# A nanobody against a bacterial copper-binding protein

The starting design was a 122-residue nanobody that sat side-on against a copper-binding protein from Pseudomonadota, using its framework as well as its CDR loops.

Target sequence: MQKRLALAALAATLWLGTVHAQGDDYTDGEVRKVDKANGKITLKHGEIRNLDMPGMTMVFTVTNKAQLDQVQPGDKVSFKAASEGGKMVVIDLRAADVAAKP

Starting nanobody: QVQLVESGGGSVQPGGSLRLSCVVSGYTFRIEQRGWFRQVPGKGLEWVSGIGTETDETYYADSVKGRFTISQDNAKNTVYLQMNSLKPEDTAMYYCAAVVDEDGDGALDQYWGKGTQVTVSS

Structure prediction before any mutation:
């Protein structure tokens, strides 16, 4: 499919390179539990600077529930967290090596 | 059903102190951790402090470190927040939260109190 070459190259480059270049908002963590039915993830995470949180284990609501299909307990992940609507949320969730795999 | 009830809020002058308490009831099987969050009108929810129920490990946001102390009395299912050297920017609704593992295999939920108001003004 030639459509993939044009869009996928730009999108794949942006997907891999652009998000990688913005790693200052990302936090490293390890998945402890996935609750796909309720859209929640338990993360043993490092310091979350934008929320002033030290490393701990927390339950987050994941805004894009489809990302939960791509992770399992024991996986190392990189994620963006925010405080929205009175909840602690994960607004983007990725495998830890995605940005490092050129 | 898990219920969290905060108390100890009020009005104080800058430099003053308050002690918040939060009693957890409703027959939880396992509380993994408890903590305090706060919300300033017009801002999002901010994490303040936390304590591991079994470990007694304490954690603080940088904005309160050295001024606030979290503690717990597990025999009373109570968590405390001692707030010293209070500043006007500490004015907020303070919420107690508990992270509960109800069946031992990580279906964790967070339960919240209804909040207690802390107002710091001259």
């Amino acid at each position: 499919m030639q459509k993939r070459l044009a869009l996928a190259a730009l999108a794949a480059t942006l997907w891999l390179g652009t998000v990688h270049a913005q790693g200052d908002d990302y936090t490293d963590g390890e998945v402890r539990k996935v609750d796909k039915a309720n859209g929640k993830i338990t993360l043993k995470h490092g310091e979350i600077r934008n929320l002033d949180m030290p490393g701990m284990t927390m339950v987050f609501t994941v805004t894009n529930k489809a990302q939960l299909d791509q992770v399992q307990p024991g996986d190392k992940v990189s994620f963006k967290a925010a405080s929205e609507g009175g909840k602690m949320v994960v607004i983007d969730l990725r495998a830890a090596d995605v940005a490092a795999k050129p | 059903q898990v219920q969290l009830v905060e108390s100890g809020g009020g009005s104080v002058q800058p430099g003053g102190s308050l002690r918040l308490s939060c009693v957890v009831s409703g027959y939880t099987f396992r509380i993994e951790q408890r903590g305090w969050f706060r919300q300033v009108p017009g801002k999002g929810l901010e994490w303040v402090s936390g304590i591991g129920t079994e470990t007694d490990e304490t954690y603080y946001a940088d904005s309160v470190k050295g001024r606030f102390t979290i503690s717990q009395d597990n025999a009373k299912n109570t968590v405390y927040l001692q707030m010293n050297s209070l500043k006007p920017e500490d004015t907020a609704m303070y919420y107690c939260a508990a992270v509960v593992d109800e069946d031992g295999d990580g279906a964790l939920d967070q339960y919240w109190g209804k909040g207690t108001q802390v107002t710091v003004s001259s």

All structures and binding outcomes here are computed predictions, untested by experiment. Numbering is sequential along each chain and follows no antibody scheme.

In the binder's framework, Phe37 rested on target Met58 and Met88, Trp47 covered target Met53, Pro54 and Met56, and Leu45 met target Ser83 and Gly86. From the loops, Gln33 hydrogen-bonded to the backbone of target Thr57, while Tyr59, Asp62 and Leu108 lay against target Pro54, Asp52 and Thr42, respectively. Each candidate carried substitutions in the working design, the best nanobody so far, and was judged against it.

## CDR1 and CDR3 around target Thr57 and Lys33

The first candidate combined Q33M, at the glutamine bonded to target Thr57, with D109Y, at an aspartate with no steady partner. It was predicted to bind worse. No reliable pose emerged, and the two effects could not be separated.

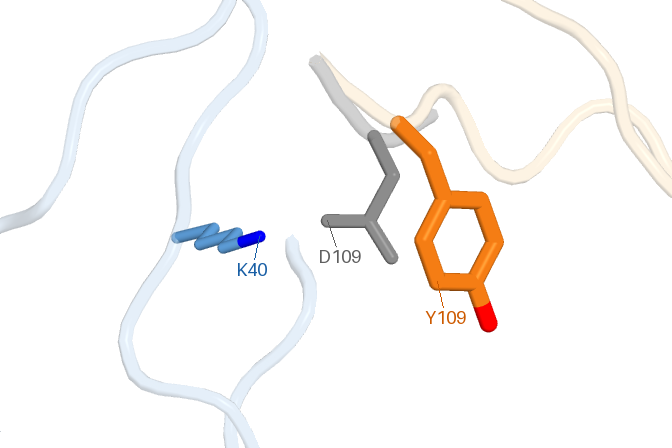
D109Y near target Lys40, with the variant laid onto the earlier pose (old side chain gray, new one orange, target residues blue). Dashes in these pictures mark polar contacts in a single prediction; the description keeps to bonds found in a majority of the models.

Q33E put an acid in place of the amide that reached the backbone of target Thr57. Computed binding hardly moved, and the starting design was retained. The glutamate only grazed Thr57, so that hydrogen bond seemed dispensable in this setting.

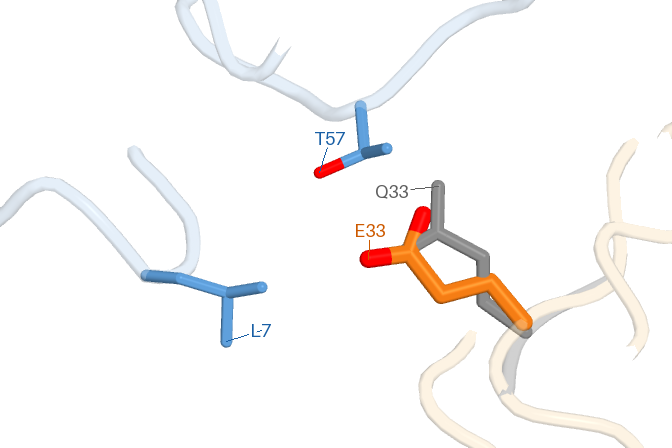
Q33E with target Leu7 and Thr57, the old binder laid onto the new pose.

D109G removed the side chain of binder Asp109, which had no lasting contact with the target. Computed binding went down. The complex could not be modelled with confidence; glycine may have loosened CDR3, or the lost charge may have mattered.

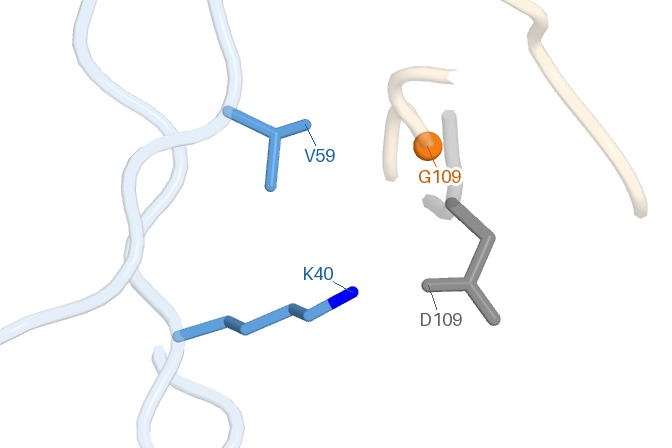
D109G with target Lys40 and Val59.

D103Y and A107Q came together in CDR3, where Asp103 had no stable contact and Ala107 just brushed target Lys33. The pair was predicted to be advantageous and entered the working design. Gln107 packed against Lys33 while Tyr103 found no partner, suggesting that glutamine's longer reach helped, although this candidate did not isolate it.

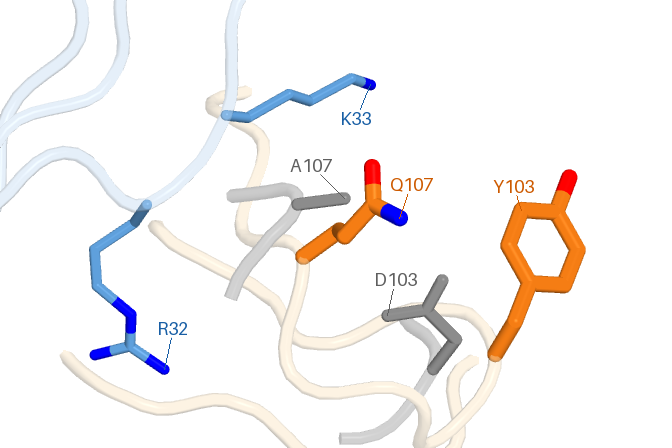
A107Q and D103Y with target Arg32 and Lys33, the old binder laid onto the new pose.

V99I lengthened a binder valine that rested on target Thr57. It was predicted to be tolerated, without gain, and was not kept. Isoleucine skimmed target Thr57, Met58 and Val59, apparently trading a snug contact for loose ones.

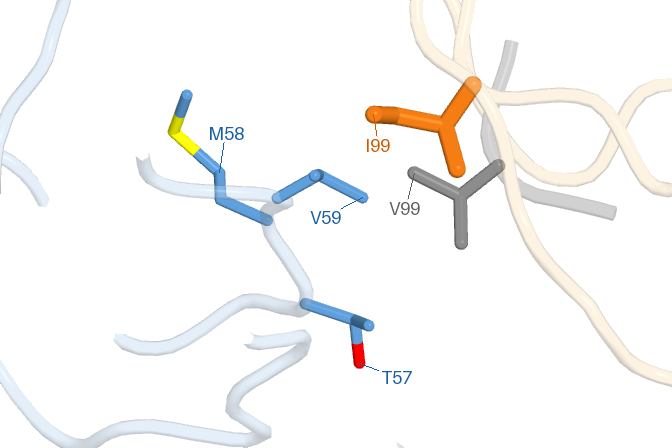
V99I with target Thr57, Met58 and Val59.

## Contacts at target Pro54 and Arg32

Y59L replaced the CDR2 tyrosine lying against target Pro54. The candidate was predicted to bind far worse and had no dependable pose. Aromatic rings stack well on proline, and branched, nonpolar leucine may have fitted this spot poorly, though that need not mean a ring was required.

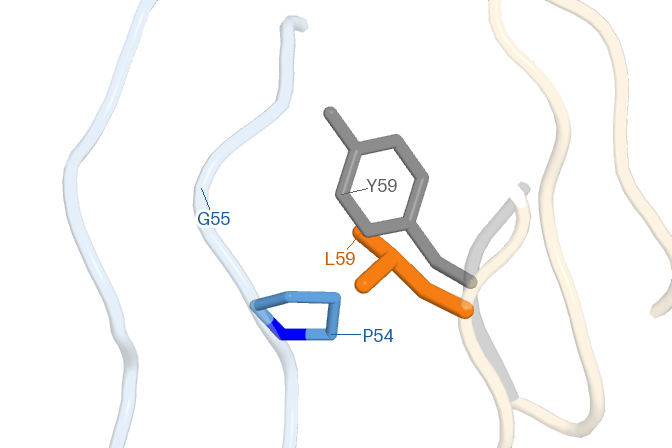
Y59L with target Pro54 and Gly55.

G106A and L108G altered CDR3 together. The backbone of Gly106 had bonded to target Arg32, while Leu108 had packed against target Arg32 and Thr57 and bonded through its backbone to Thr42. Computed binding fell steeply. With no trustworthy pose, the cause stayed open: lost packing, altered loop flexibility or both.

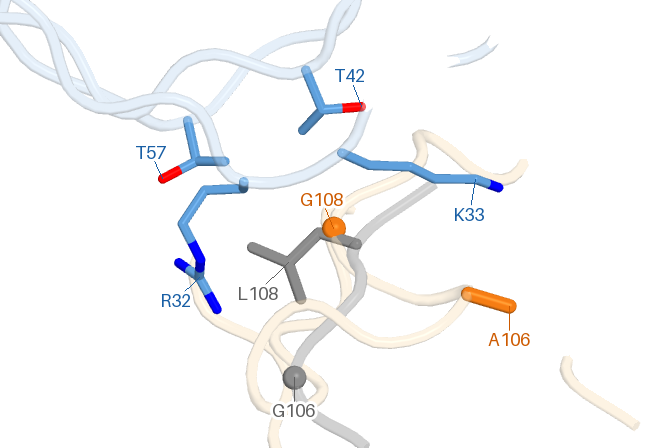
G106A and L108G with target Arg32, Lys33, Thr42 and Thr57.

## Polar and charged positions across the loops

Q33E was tried again, now with Tyr103 and Gln107 present and with binder Gln33 both touching target Thr57 and bonding to its backbone. This candidate was superior by the score and became the working design. Glu33 kept the backbone bond, while binder Asp62 stopped packing against target Asp52. Separating those acids may have helped, but the earlier neutral result suggests that the benefit depended on the surrounding sequence.

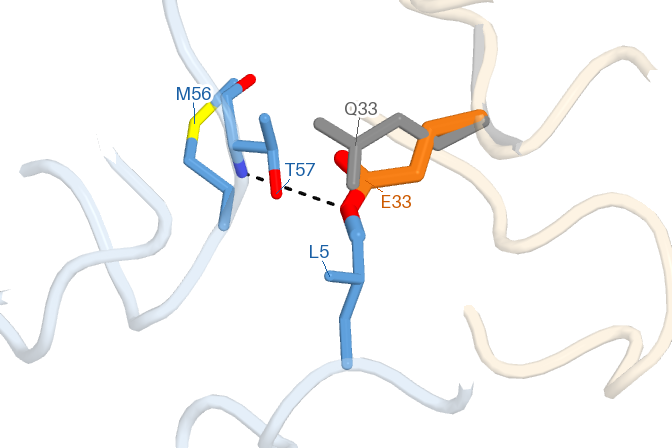
Q33E with target Met56 and Thr57, the old binder laid onto the new pose.

D109Q neutralized binder Asp109, which by now formed a salt bridge with target Lys33. The substitution was predicted to be severely damaging. No convincing pose remained, plausibly because a longer, uncharged amide could not replace that ion pair.

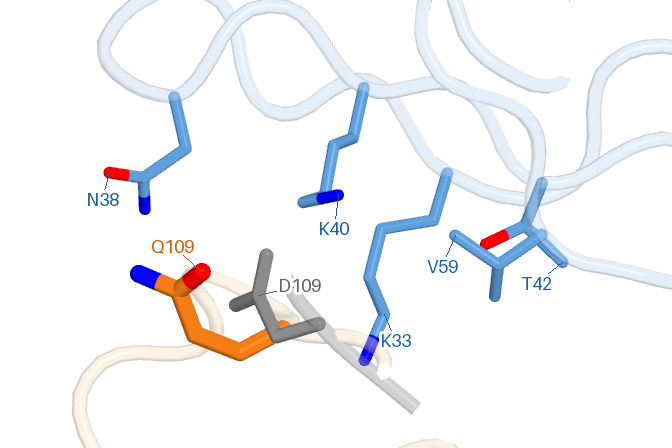
D109Q with target Lys33, Lys40 and Thr42.

D109E kept the charge facing target Lys33 but added a methylene. It too was predicted to bind much worse, with no settled pose. Charge alone thus seemed insufficient, and aspartate's short reach probably mattered as well.

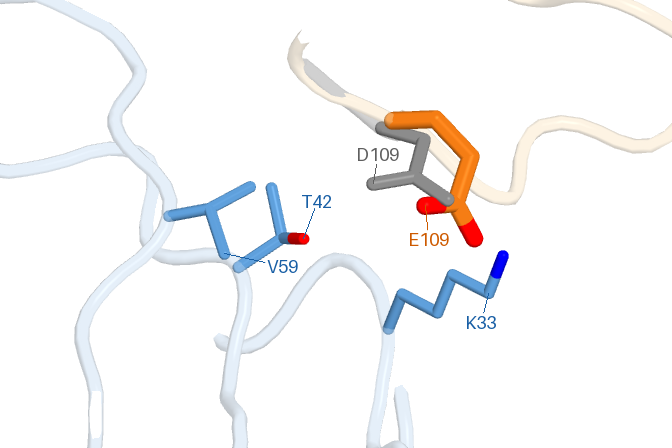
D109E with target Lys33, Thr42 and Val59, the variant laid onto the earlier pose.

G52K put a lysine in CDR2, where glycine had made no steady contact. Computed binding went up, and the substitution was carried forward. Lys52 had no firm partner either, and binder Gln39 and Leu45 lost their hydrogen bonds to target Gly85, so the contacts did not explain the gain.

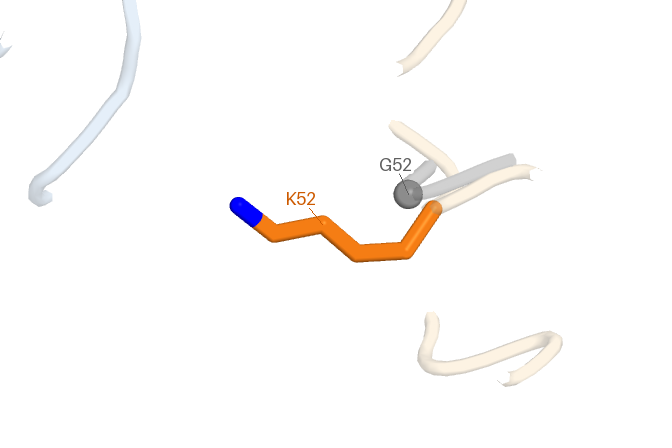
G52K, with no target residue close enough to be drawn.

## CDR3 along the target's strands

L108Y enlarged the binder leucine that lay against target Arg32 and Thr57 and made backbone bonds to Arg32 and Thr42. The result was far inferior by the score. Tyr108 retained only the Thr42 bond, and binder Trp112 came off target Met58, as though the bulky ring had displaced the loop.

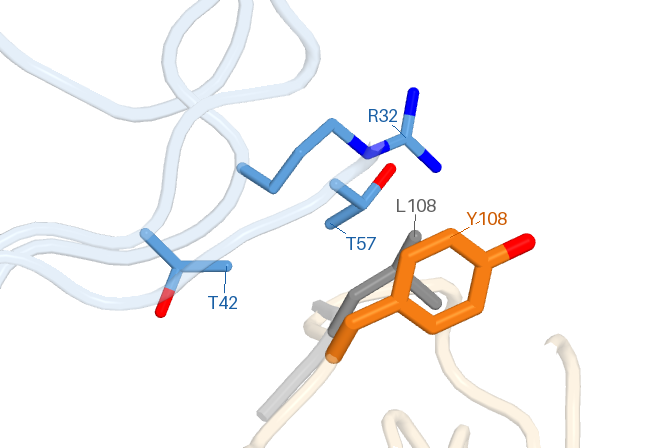
L108Y with target Arg32, Thr42 and Thr57.

Binder Gln110 lay across target Met58 and Val59 and hydrogen-bonded to the latter's backbone. With Q110Y, computed binding dropped sharply, and the nanobody could not be placed reliably. A rigid ring probably could not reproduce glutamine's combination of packing and a well-aimed amide.

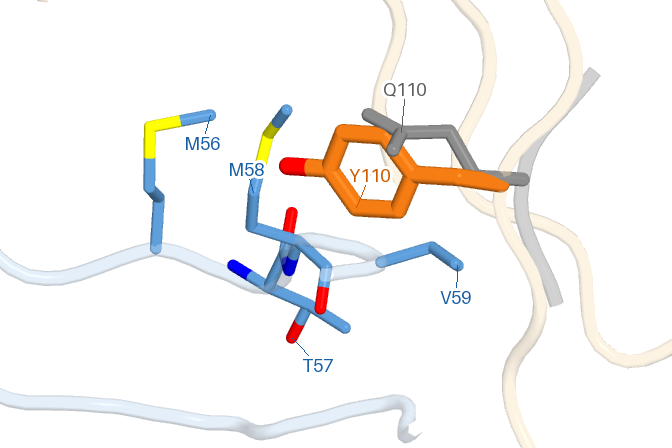
Q110Y with target Met56 through Val59, the variant laid onto the earlier pose.

Q107A restored the binder's original alanine where glutamine now only brushed target Arg32, Lys33 and Pro73. The reversion was predicted to be damaging. Alanine kept just a faint touch on Arg32. Since Tyr103 stayed in place, this isolated a contribution from Gln107, perhaps through its light peripheral contacts.

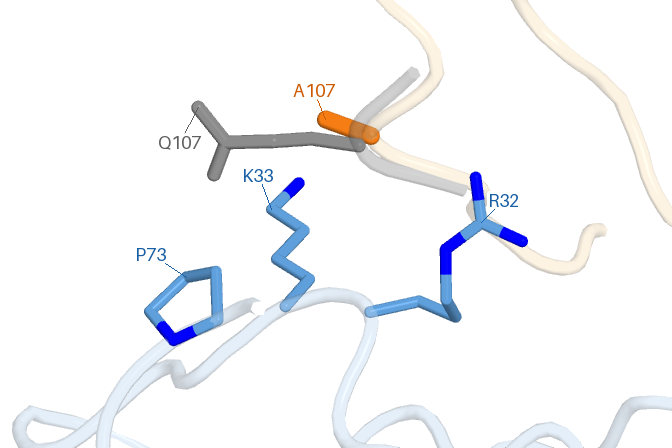
Q107A with target Arg32, Lys33 and Pro73.

## The surroundings of target Arg32 and Thr42

Y59N, G106N and L108S arrived together. Binder Tyr59 had rested on target Pro54, Gly106 had bonded to target Arg32, and Leu108 had engaged target Arg32, Thr42 and Thr57. The combination was predicted to bind better and became the working design.

Asn59 still packed against the proline, Asn106 only grazed the arginine, and Ser108 hydrogen-bonded to it. Elsewhere, binder Glu32 gained a salt bridge with target Arg32, Glu33 settled against target Met56, and Gln107 against target Pro73. A small polar residue at 108 may have freed the arginine to meet CDR1, but no single substitution could be credited.

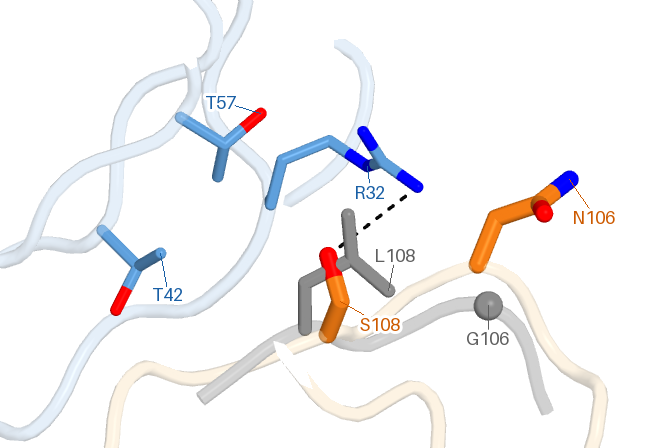
L108S and G106N with target Arg32, Thr42 and Thr57.

D109Y, this time alone, replaced an aspartate that packed and paired with target Lys33 and hydrogen-bonded to target Thr42. Predicted binding was far weaker, and no credible pose was found. As with glycine, glutamine and glutamate, the likeliest reading was that this site needed a short acid.

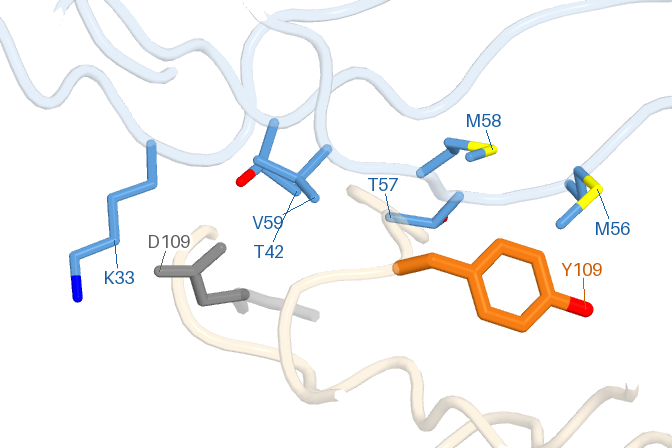
D109Y with target Lys33, Thr42 and Val59, the variant laid onto the earlier pose.

K52G and S108V removed a binder lysine that skimmed target Gly55 and the serine bonded to target Arg32. Computed binding declined. Gly52 made no stable contact, Val108 packed against the arginine without bonding, and binder Asp109 lost its bond to target Thr42. The missing polar contacts could account for this, but so could undoing the previously helpful lysine.

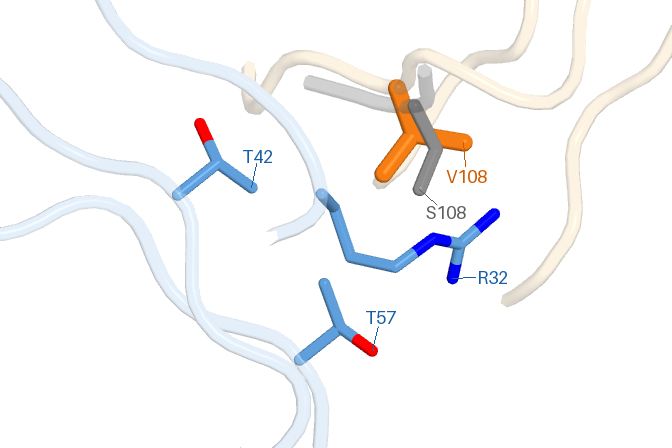
S108V with target Arg32, Thr42 and Thr57.

E33Q, Q107A and S108L returned three binder positions to their starting residues. Glu33 had contacted target Met56 and Thr57, Gln107 target Pro73, and Ser108 target Arg32. The candidate was inferior by the score. Gln33 kept the Thr57 bond, Ala107 lay against target Lys33, and Leu108 regained its packing, but the binder lost both Glu32's salt bridge and Asp109's bond to target Thr42. Hydrophobic packing apparently did not repay the loss of that polar network, though the individual effects were unresolved.

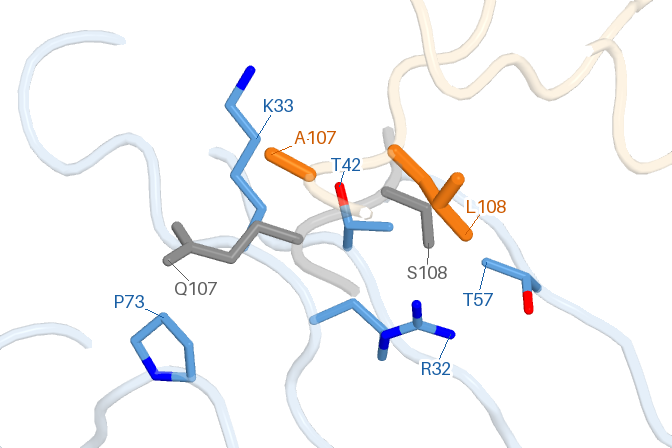
S108L and Q107A with target Arg32, Lys33, Thr42, Thr57 and Pro73.

## The whole interface

The best design carried Q33E, G52K, Y59N, D103Y, G106N, A107Q and L108S. It was predicted to bind far better than the start, with a confidently modelled interface.

Final nanobody: QVQLVESGGGSVQPGGSLRLSCVVSGYTFRIEERGWFRQVPGKGLEWVSGIKTETDETNYADSVKGRFTISQDNAKNTVYLQMNSLKPEDTAMYYCAAVVDEYGDNQSDQYWGKGTQVTVSS

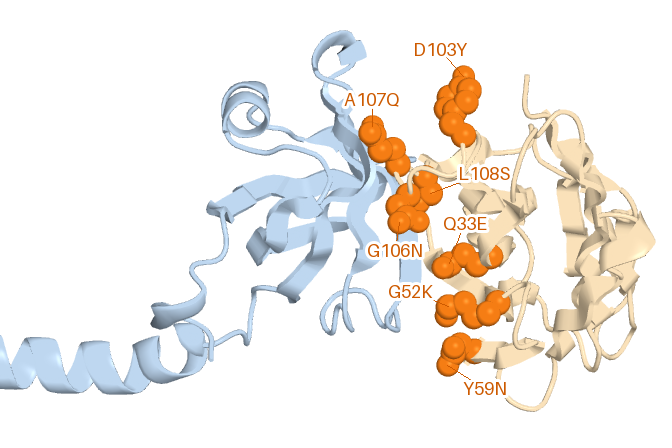
The final complex, with the target pale blue, the binder pale orange and side chains that differ from the start as orange spheres.

The predictions favored a binder that covered the target's methionine-rich surface with aromatic side chains: Phe37 on target Met58 and Met88, Trp47 on target Met53, Pro54 and Met56, and Trp112 on target Met58. Binder Gln39 and Leu45 added hydrogen bonds around target Ser83 and Gly85. None of these framework positions was varied, so their importance was inferred from the model alone.

Beside that surface, the predictions favored closely fitted polar residues. Best supported were the short acid Asp109 against target Lys33 and Thr42, the amide of Gln110 on the backbone of target Val59, and Gln107 reaching target Pro73. Target Arg32 was best served by binder Glu32 and a small, hydrogen-bonding Ser108, although the serine was favored only as a package with Asn59 and Asn106. Binder Glu33, beside target Met56 and Thr57, helped once CDR3 had changed, and Lys52 helped for no evident reason.

The predictions argued against replacing binder Asp109, even with glutamate, and against tyrosine at 108 or 110, leucine at 59, alanine at 107, or Ala106 paired with Gly108.